Q: How does a small protein grip a site that combines an exposed strand edge, a greasy patch and scattered charges?

A: It needs backbone hydrogen bonds for the edge and nonpolar side chains for the patch, while allowing for the charges. Here the site belongs to a bacterial pseudouridine synthase. All structures and outcomes that follow are computed, with nothing made or measured in a laboratory.

Q: These are the sequences.

Target: MYGFTLHRVAETNVPLRDFLMTDCGISRKMLTQVKHGGLILVNGEPRTVRYDVLPGDAVTVHFPIERPAAAMVRSSRPLNVLYEDDYLLAVDKPPGIATIPSRLHPTDTLANAVLGYYERIGLSSAIHVINRLDRDTSGVVLFAKYAYVHHRFSELQKSGGLTRTYVALVEGVVEPQTIDAPIGRAEHSIMERVVTEDGQHAVTHVRQTVSYGDVSALTIQLETGRTHQIRVHLRHLGHPLIGDTMYGGDTRLPRHALHSLDATFRHPLTDERVTVTAPIPDDFQQLLT

Starting 63-residue minibinder: MRLRVYSEFSDDYERLSEIMNDLYSDDPAALAFAIIELAAENPGRRITEEDIRRAAEEVARRR

The two are predicted to dock like this:
Amino acid sequence: MYGFTLHRVAETNVPLRDFLMTDCGISRKMLTQVKHGGLILVNGEPRTVRYDVLPGDAVTVHFPIERPAAAMVRSSRPLNVLYEDDYLLAVDKPPGIATIPSRLHPTDTLANAVLGYYERIGLSSAIHVINRLDRDTSGVVLFAKYAYVHHRFSELQKSGGLTRTYVALVEGVVEPQTIDAPIGRAEHSIMERVVTEDGQHAVTHVRQTVSYGDVSALTIQLETGRTHQIRVHLRHLGHPLIGDTMYGGDTRLPRHALHSLDATFRHPLTDERVTVTAPIPDDFQQLLT
Amino acid sequence: MRLRVYSEFSDDYERLSEIMNDLYSDDPAALAFAIIELAAENPGRRITEEDIRRAAEEVARRR
């Protein structure tokens, strides 16, 4: 039994290996997996990667079925599914759970819930997370249902084909601006991050702001994805997120006021433009009375 | 209570803020988030007077 299946038509006369790796975007690692547990057909006939394809040849690649890590626990936590097709799943992550398992959060994460969801819909696959959110950040998280799809999405991200927008609530008035400031670890904390000259490159764009009373709602887009980046950069501006007590925010919310509002991308397999939106959460709306 | 709008892609913040306050809503917080949601749907484009009017209509329709 196989998992993901790719169908392509060859347009030039090349070795099958070159066609698969270049035209089909199959990495060397994935090709090895196909050779050991999958099947490659040209015009319905099994062929090795040394076969020469001709223009018009129908190439089918059956990838091996994927299985989750044996130690990964399924969770029965319900998912708020925002978008789903055969290849992708987008969910609205609630605050208070981690995106992926870790030593501190081994079993009740969004990824554990997605694995439980896969079991309920009869999908045998590993978890492929496209983006991570901090534990108390809410909103859109994208998953690829197959390693090939995740790889193609990863290439899309490198070329700027994924736009993600956050909403942040801060105290005071903030005008649109770009925060270009490197981020590193704080010396006295395992978890805390700080702007520091010897840190890693980090760029955060504040695109629009709307101020109401003493609070501003910001739309934010990132060029980079460093740990706690938005939280650290907003602290650096002197406008930490409301509720972000680690980075100097107040306690008007019991969590930092950050929400992954939407993701827009060209689908890596269908080339259709997809926009996924997680609505502004109720706790944000109640904060502005 | 004054609402103020700033956009990286527009220099007419004063005009937009005046329009938003002239369109006064019984729920200015909802108007603020409706504008933010509208802006996020079209990243990189200017916030226009029409955008603000559409956001106000959306808030009114939610009643």

How do they meet?

A: Binder R4, Y6 and E8 pair their backbones with target S211, T209 and R207. The binder's second helix lays F33, I36 and A40 across the neighboring surface. Each variant is compared with the baseline, the best design so far.

Q: What does the binder swap E37D do?

A: It is expected to reduce affinity, so the baseline stands. E37, on the second helix, rests against target I280, whereas the variant has no reliable placement. Aspartate's shorter reach could matter, but there are no new contacts to check.

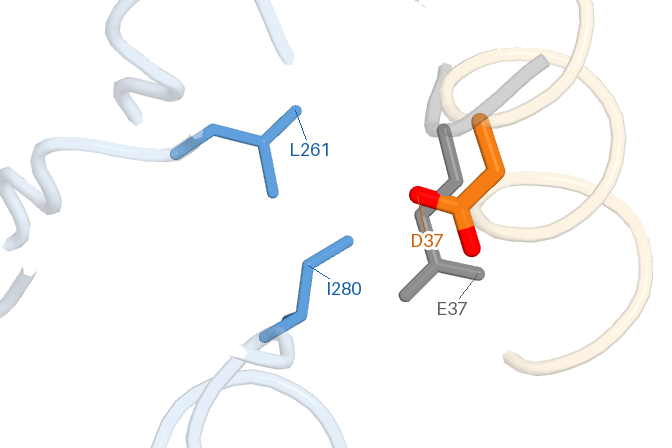
E37D beside target L261 and I280, with the old side chain gray, the new one orange and the target blue. Each close-up shows one of several predicted models, with close polar atoms joined by dashes; the text counts only contacts that most of the models share.

Q: How about R2K together with Y6R?

A: The pair should enhance affinity and enters the baseline. Binder position 2 only grazes the target either way. On the strand, Y6 lies against target V173, E175 and P176. R6 keeps the P176 contact and the backbone bond to T209, adding a salt bridge to E175 and a hydrogen bond to S211. Charge pairing is a plausible cause, though neither swap is tried alone.

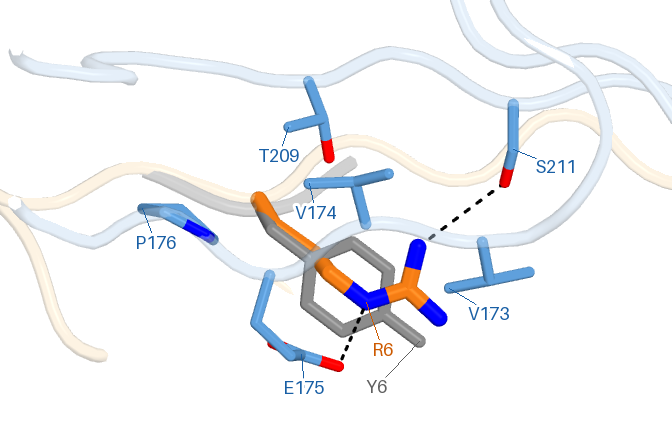
Y6R among target V173, E175, P176, T209 and S211.

Q: And P28L with A40N?

A: A large reduction in affinity is expected, and both are dropped. In the baseline's second helix, P28 touches target Y212 and A40 sits against T165 and L261. The variant cannot be placed with confidence. Asparagine may crowd the alanine's space, but either swap could be responsible.

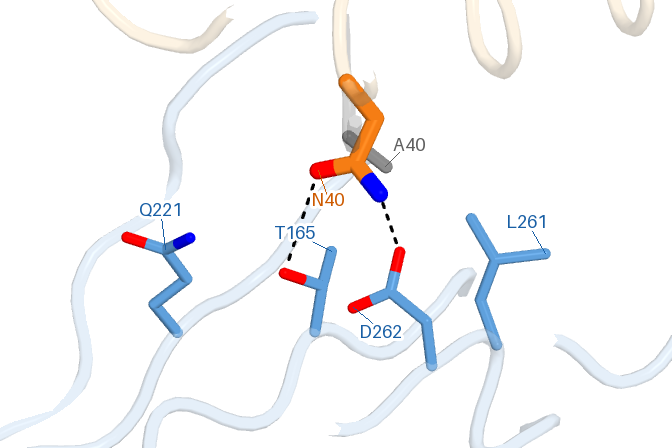
A40N near target T165, Q221, L261 and D262.

Q: What happens with F33L?

A: Predicted affinity is reduced, so F33 stays. Its ring reaches from the helix to target L169, I280, F284, Q285 and L288. Leucine keeps all but L169, suggesting that it fills this largely hydrophobic patch less completely.

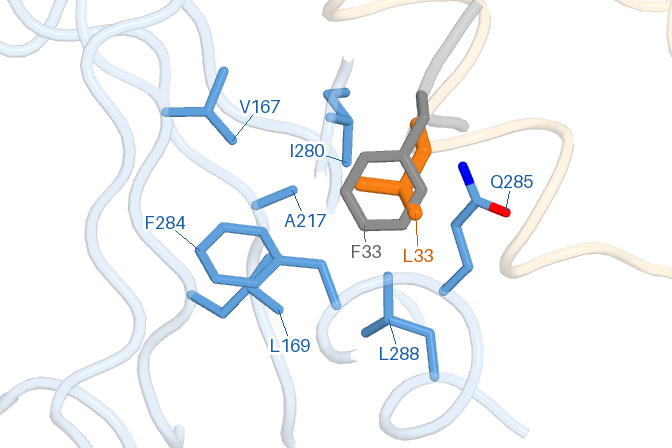
F33L with target L169, I280, F284, Q285 and L288.

Q: What about E8Q, just past the binder's strand?

A: This swap is expected to enhance affinity and is carried forward. E8 forms a salt bridge with target R207. Q8 trades that for hydrogen bonds to R207 and T178 and contacts with P176 and Q177, keeping the backbone pairing, while binder R6 loses its bond to S211. An exposed salt bridge may be worth little against the cost of stripping water from a charge.

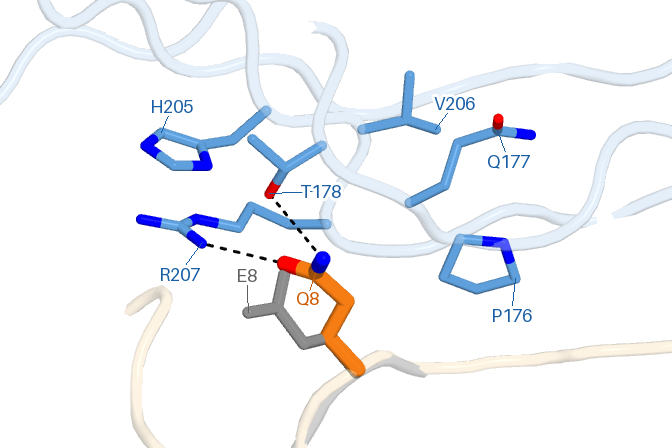
E8Q beside target P176, Q177, T178 and R207.

Q: Suppose A32G and F33M come together?

A: They are predicted to reduce affinity sharply, and neither is kept. Binder A32 touches target V210, next to F33 in its patch, but the variant has no dependable bound arrangement. Glycine removes a methyl group and tends to loosen helices, while methionine replaces a rigid ring with a flexible chain. Either could contribute.

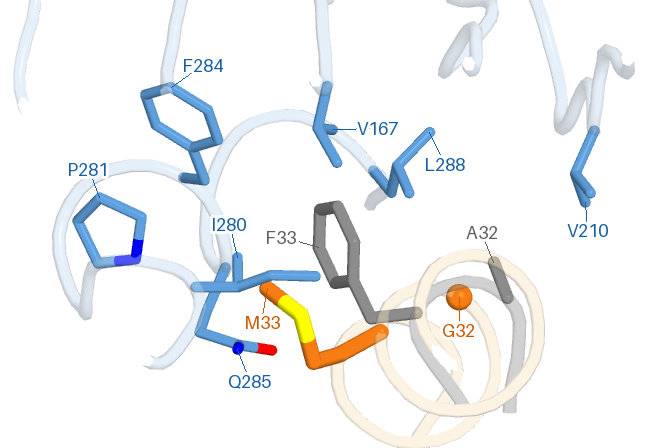
F33M and A32G, laid onto the earlier design's pose, near target V210, I280, F284 and L288.

Q: How do A29K and E41R fare?

A: Enhanced affinity is expected, and both join the baseline. A29 touches target L288, and K29 also reaches Y212, probably using its hydrocarbon stem. Farther along the helix, E41 brushes target D262, whereas R41 lies against L261 and T277. Binder I36 gains target Q208, T209 and L218, although M1, S7 and P43 lose contacts. Added packing and removal of an acid near D262 may both help, but the credit cannot be divided.

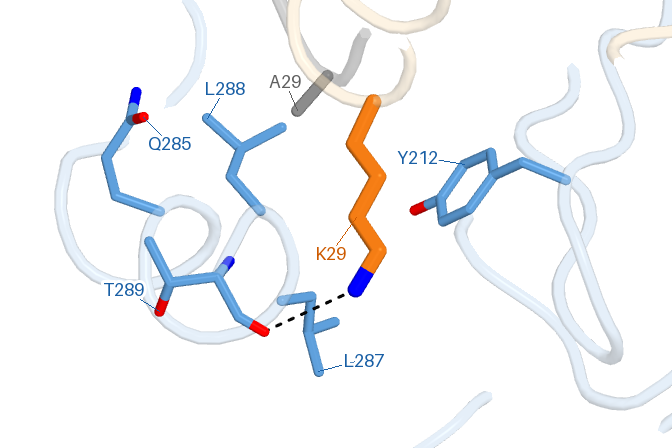
A29K near target Y212, L288 and T289.

Q: And F33M by itself?

A: It is expected to reduce affinity and is set aside. F33 now touches target L169, Y212, F284 and L288. Methionine keeps F284 and L288 but exchanges the others for I280 and Q285, and binder Q8 loses its bond to target T178. Like leucine, it misses L169, so the ring's shape and reach seem to matter.

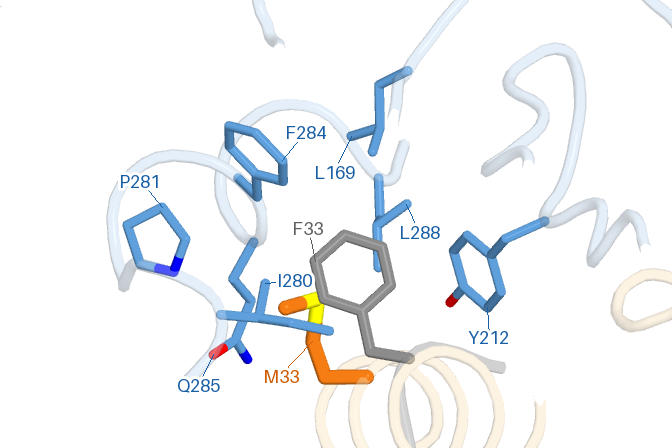
F33M among target L169, Y212, I280, F284 and L288.

Q: What follows from A40E?

A: Affinity is greatly reduced in the prediction, so alanine remains. Glutamate keeps the contacts with target T165 and L261 and even hydrogen-bonds to T165, but it brings negative charge close to D262. Binder I36 also loses target Q208, T209 and L218. Repulsion and extra bulk probably outweigh the new bond.

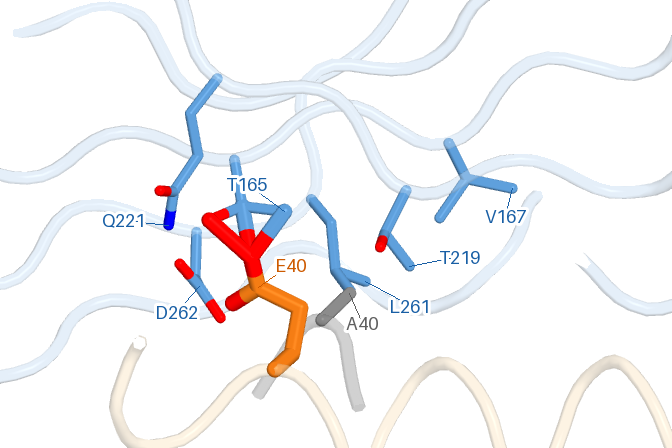
A40E near target T165, L261 and D262.

Q: Where does K29N lead?

A: To a steep expected reduction in affinity, which leaves K29 in place. Lysine lies against target Y212 and L288, but the variant docks differently, with N29 beside R207 and Q208. Since alanine also supports the original arrangement, lysine is not essential. Asparagine may be too polar here, or too poor a helix former.

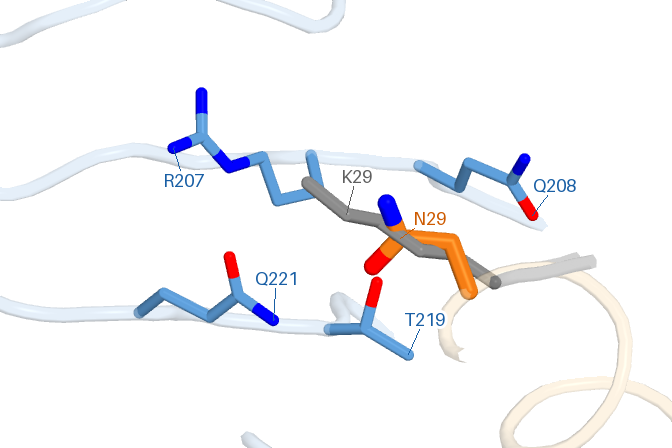
K29N with target R207, Q208, T219 and Q221, the old binder laid onto the new pose.

Q: What does V5F do on the binder's strand?

A: It should enhance affinity, and it becomes part of the baseline. Valine touches target V210, while phenylalanine lies against Q208, which binder F9 now contacts too. The rings may cover that glutamine well enough to offset losses elsewhere: binder L3 leaves target Y212, and Q8 leaves Q177 and T178.

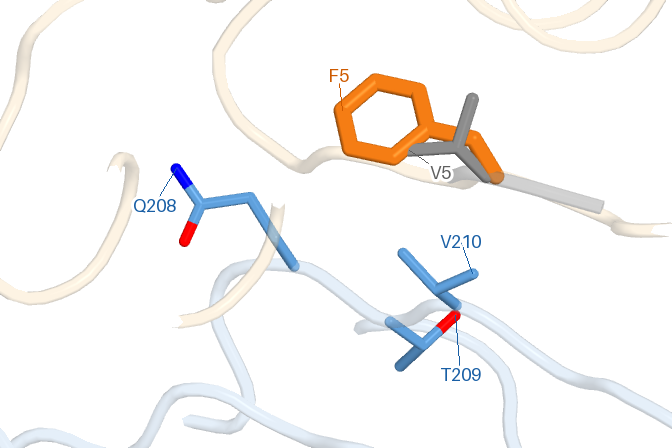
V5F beside target Q208, T209 and V210.

Q: And Q8A?

A: Affinity is expected to stay about the same, and Q8 is retained. Alanine gives up target P176 and the side-chain hydrogen bond to R207, yet still touches R207 and pairs with its backbone. Perhaps the earlier gain from glutamine owes more to removing the acid than to adding bonds.

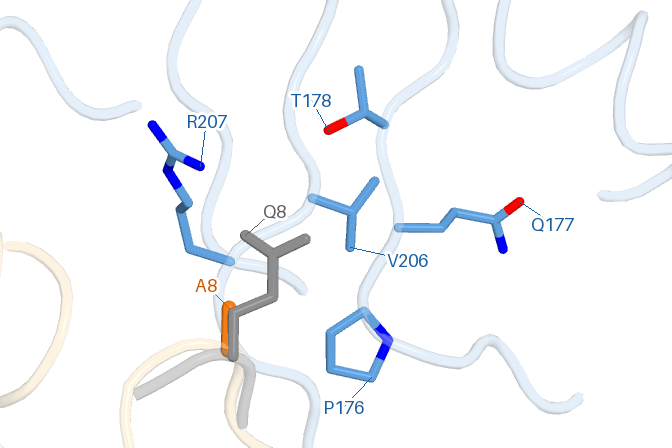
Q8A near target P176, T178 and R207.

Q: What does E37D do on the present baseline?

A: Little change in affinity is predicted, so E37 stays. Glutamate touches target L261 and I280, and aspartate only I280. Binder A40 loses target T165, while K29 gains a hydrogen bond to the backbone of T289, which may compensate. The same swap fares worse in the starting design, so its effect appears to depend on the surrounding sequence.

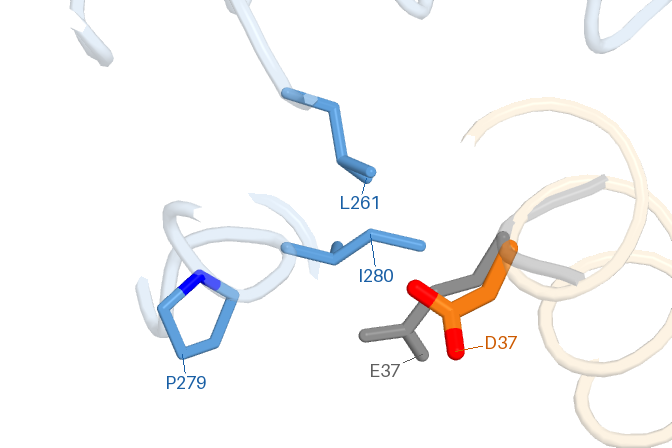
E37D with target L261, P279 and I280.

Q: How about S7E, on the strand?

A: It leaves expected affinity essentially unchanged and is not adopted. Serine only skims target P176, R207 and Q208, while glutamate rests against Q208 and hydrogen-bonds to it. Binder L3 and Q8 recover contacts, but F9 loses target R207 and Q208, and A32 loses Y212. The gains and losses may cancel.

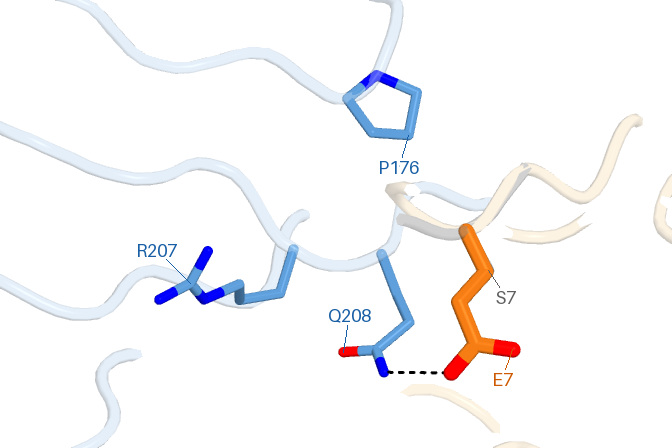
S7E beside target P176, R207 and Q208.

Q: Which design is best overall?

A: The one carrying R2K, V5F, Y6R, E8Q, A29K and E41R. Its interface is modelled with confidence, and it is expected to enhance affinity greatly over the start.

Final sequence: MKLRFRSQFSDDYERLSEIMNDLYSDDPKALAFAIIELAARNPGRRITEEDIRRAAEEVARRR

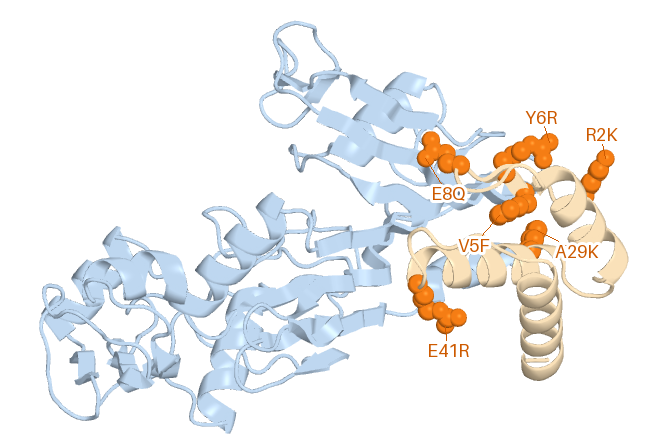
The final complex, with the target pale blue, the binder pale orange and side chains that differ from the start as orange spheres.

Q: So what does this target want from a binder?

A: The predictions favor a strand whose positions 4, 6 and 8 pair with target S211, T209 and R207. They favor phenylalanine at binder position 5 against target Q208 and a neutral residue at 8, with arginines at 4 and 6 meeting target E175 in the best design.

On the helix, they favor F33 reaching target L169, and a small residue at 40 against target T165 and L261. Binder I36, never varied, supplies broad hydrophobic contact, and the long side chains of K29 and R41 are favored as a pair.

They argue against leucine or methionine at 33, asparagine at 29, and an acid at 40 near target D262. An added hydrogen bond alone is no assurance of better predicted affinity.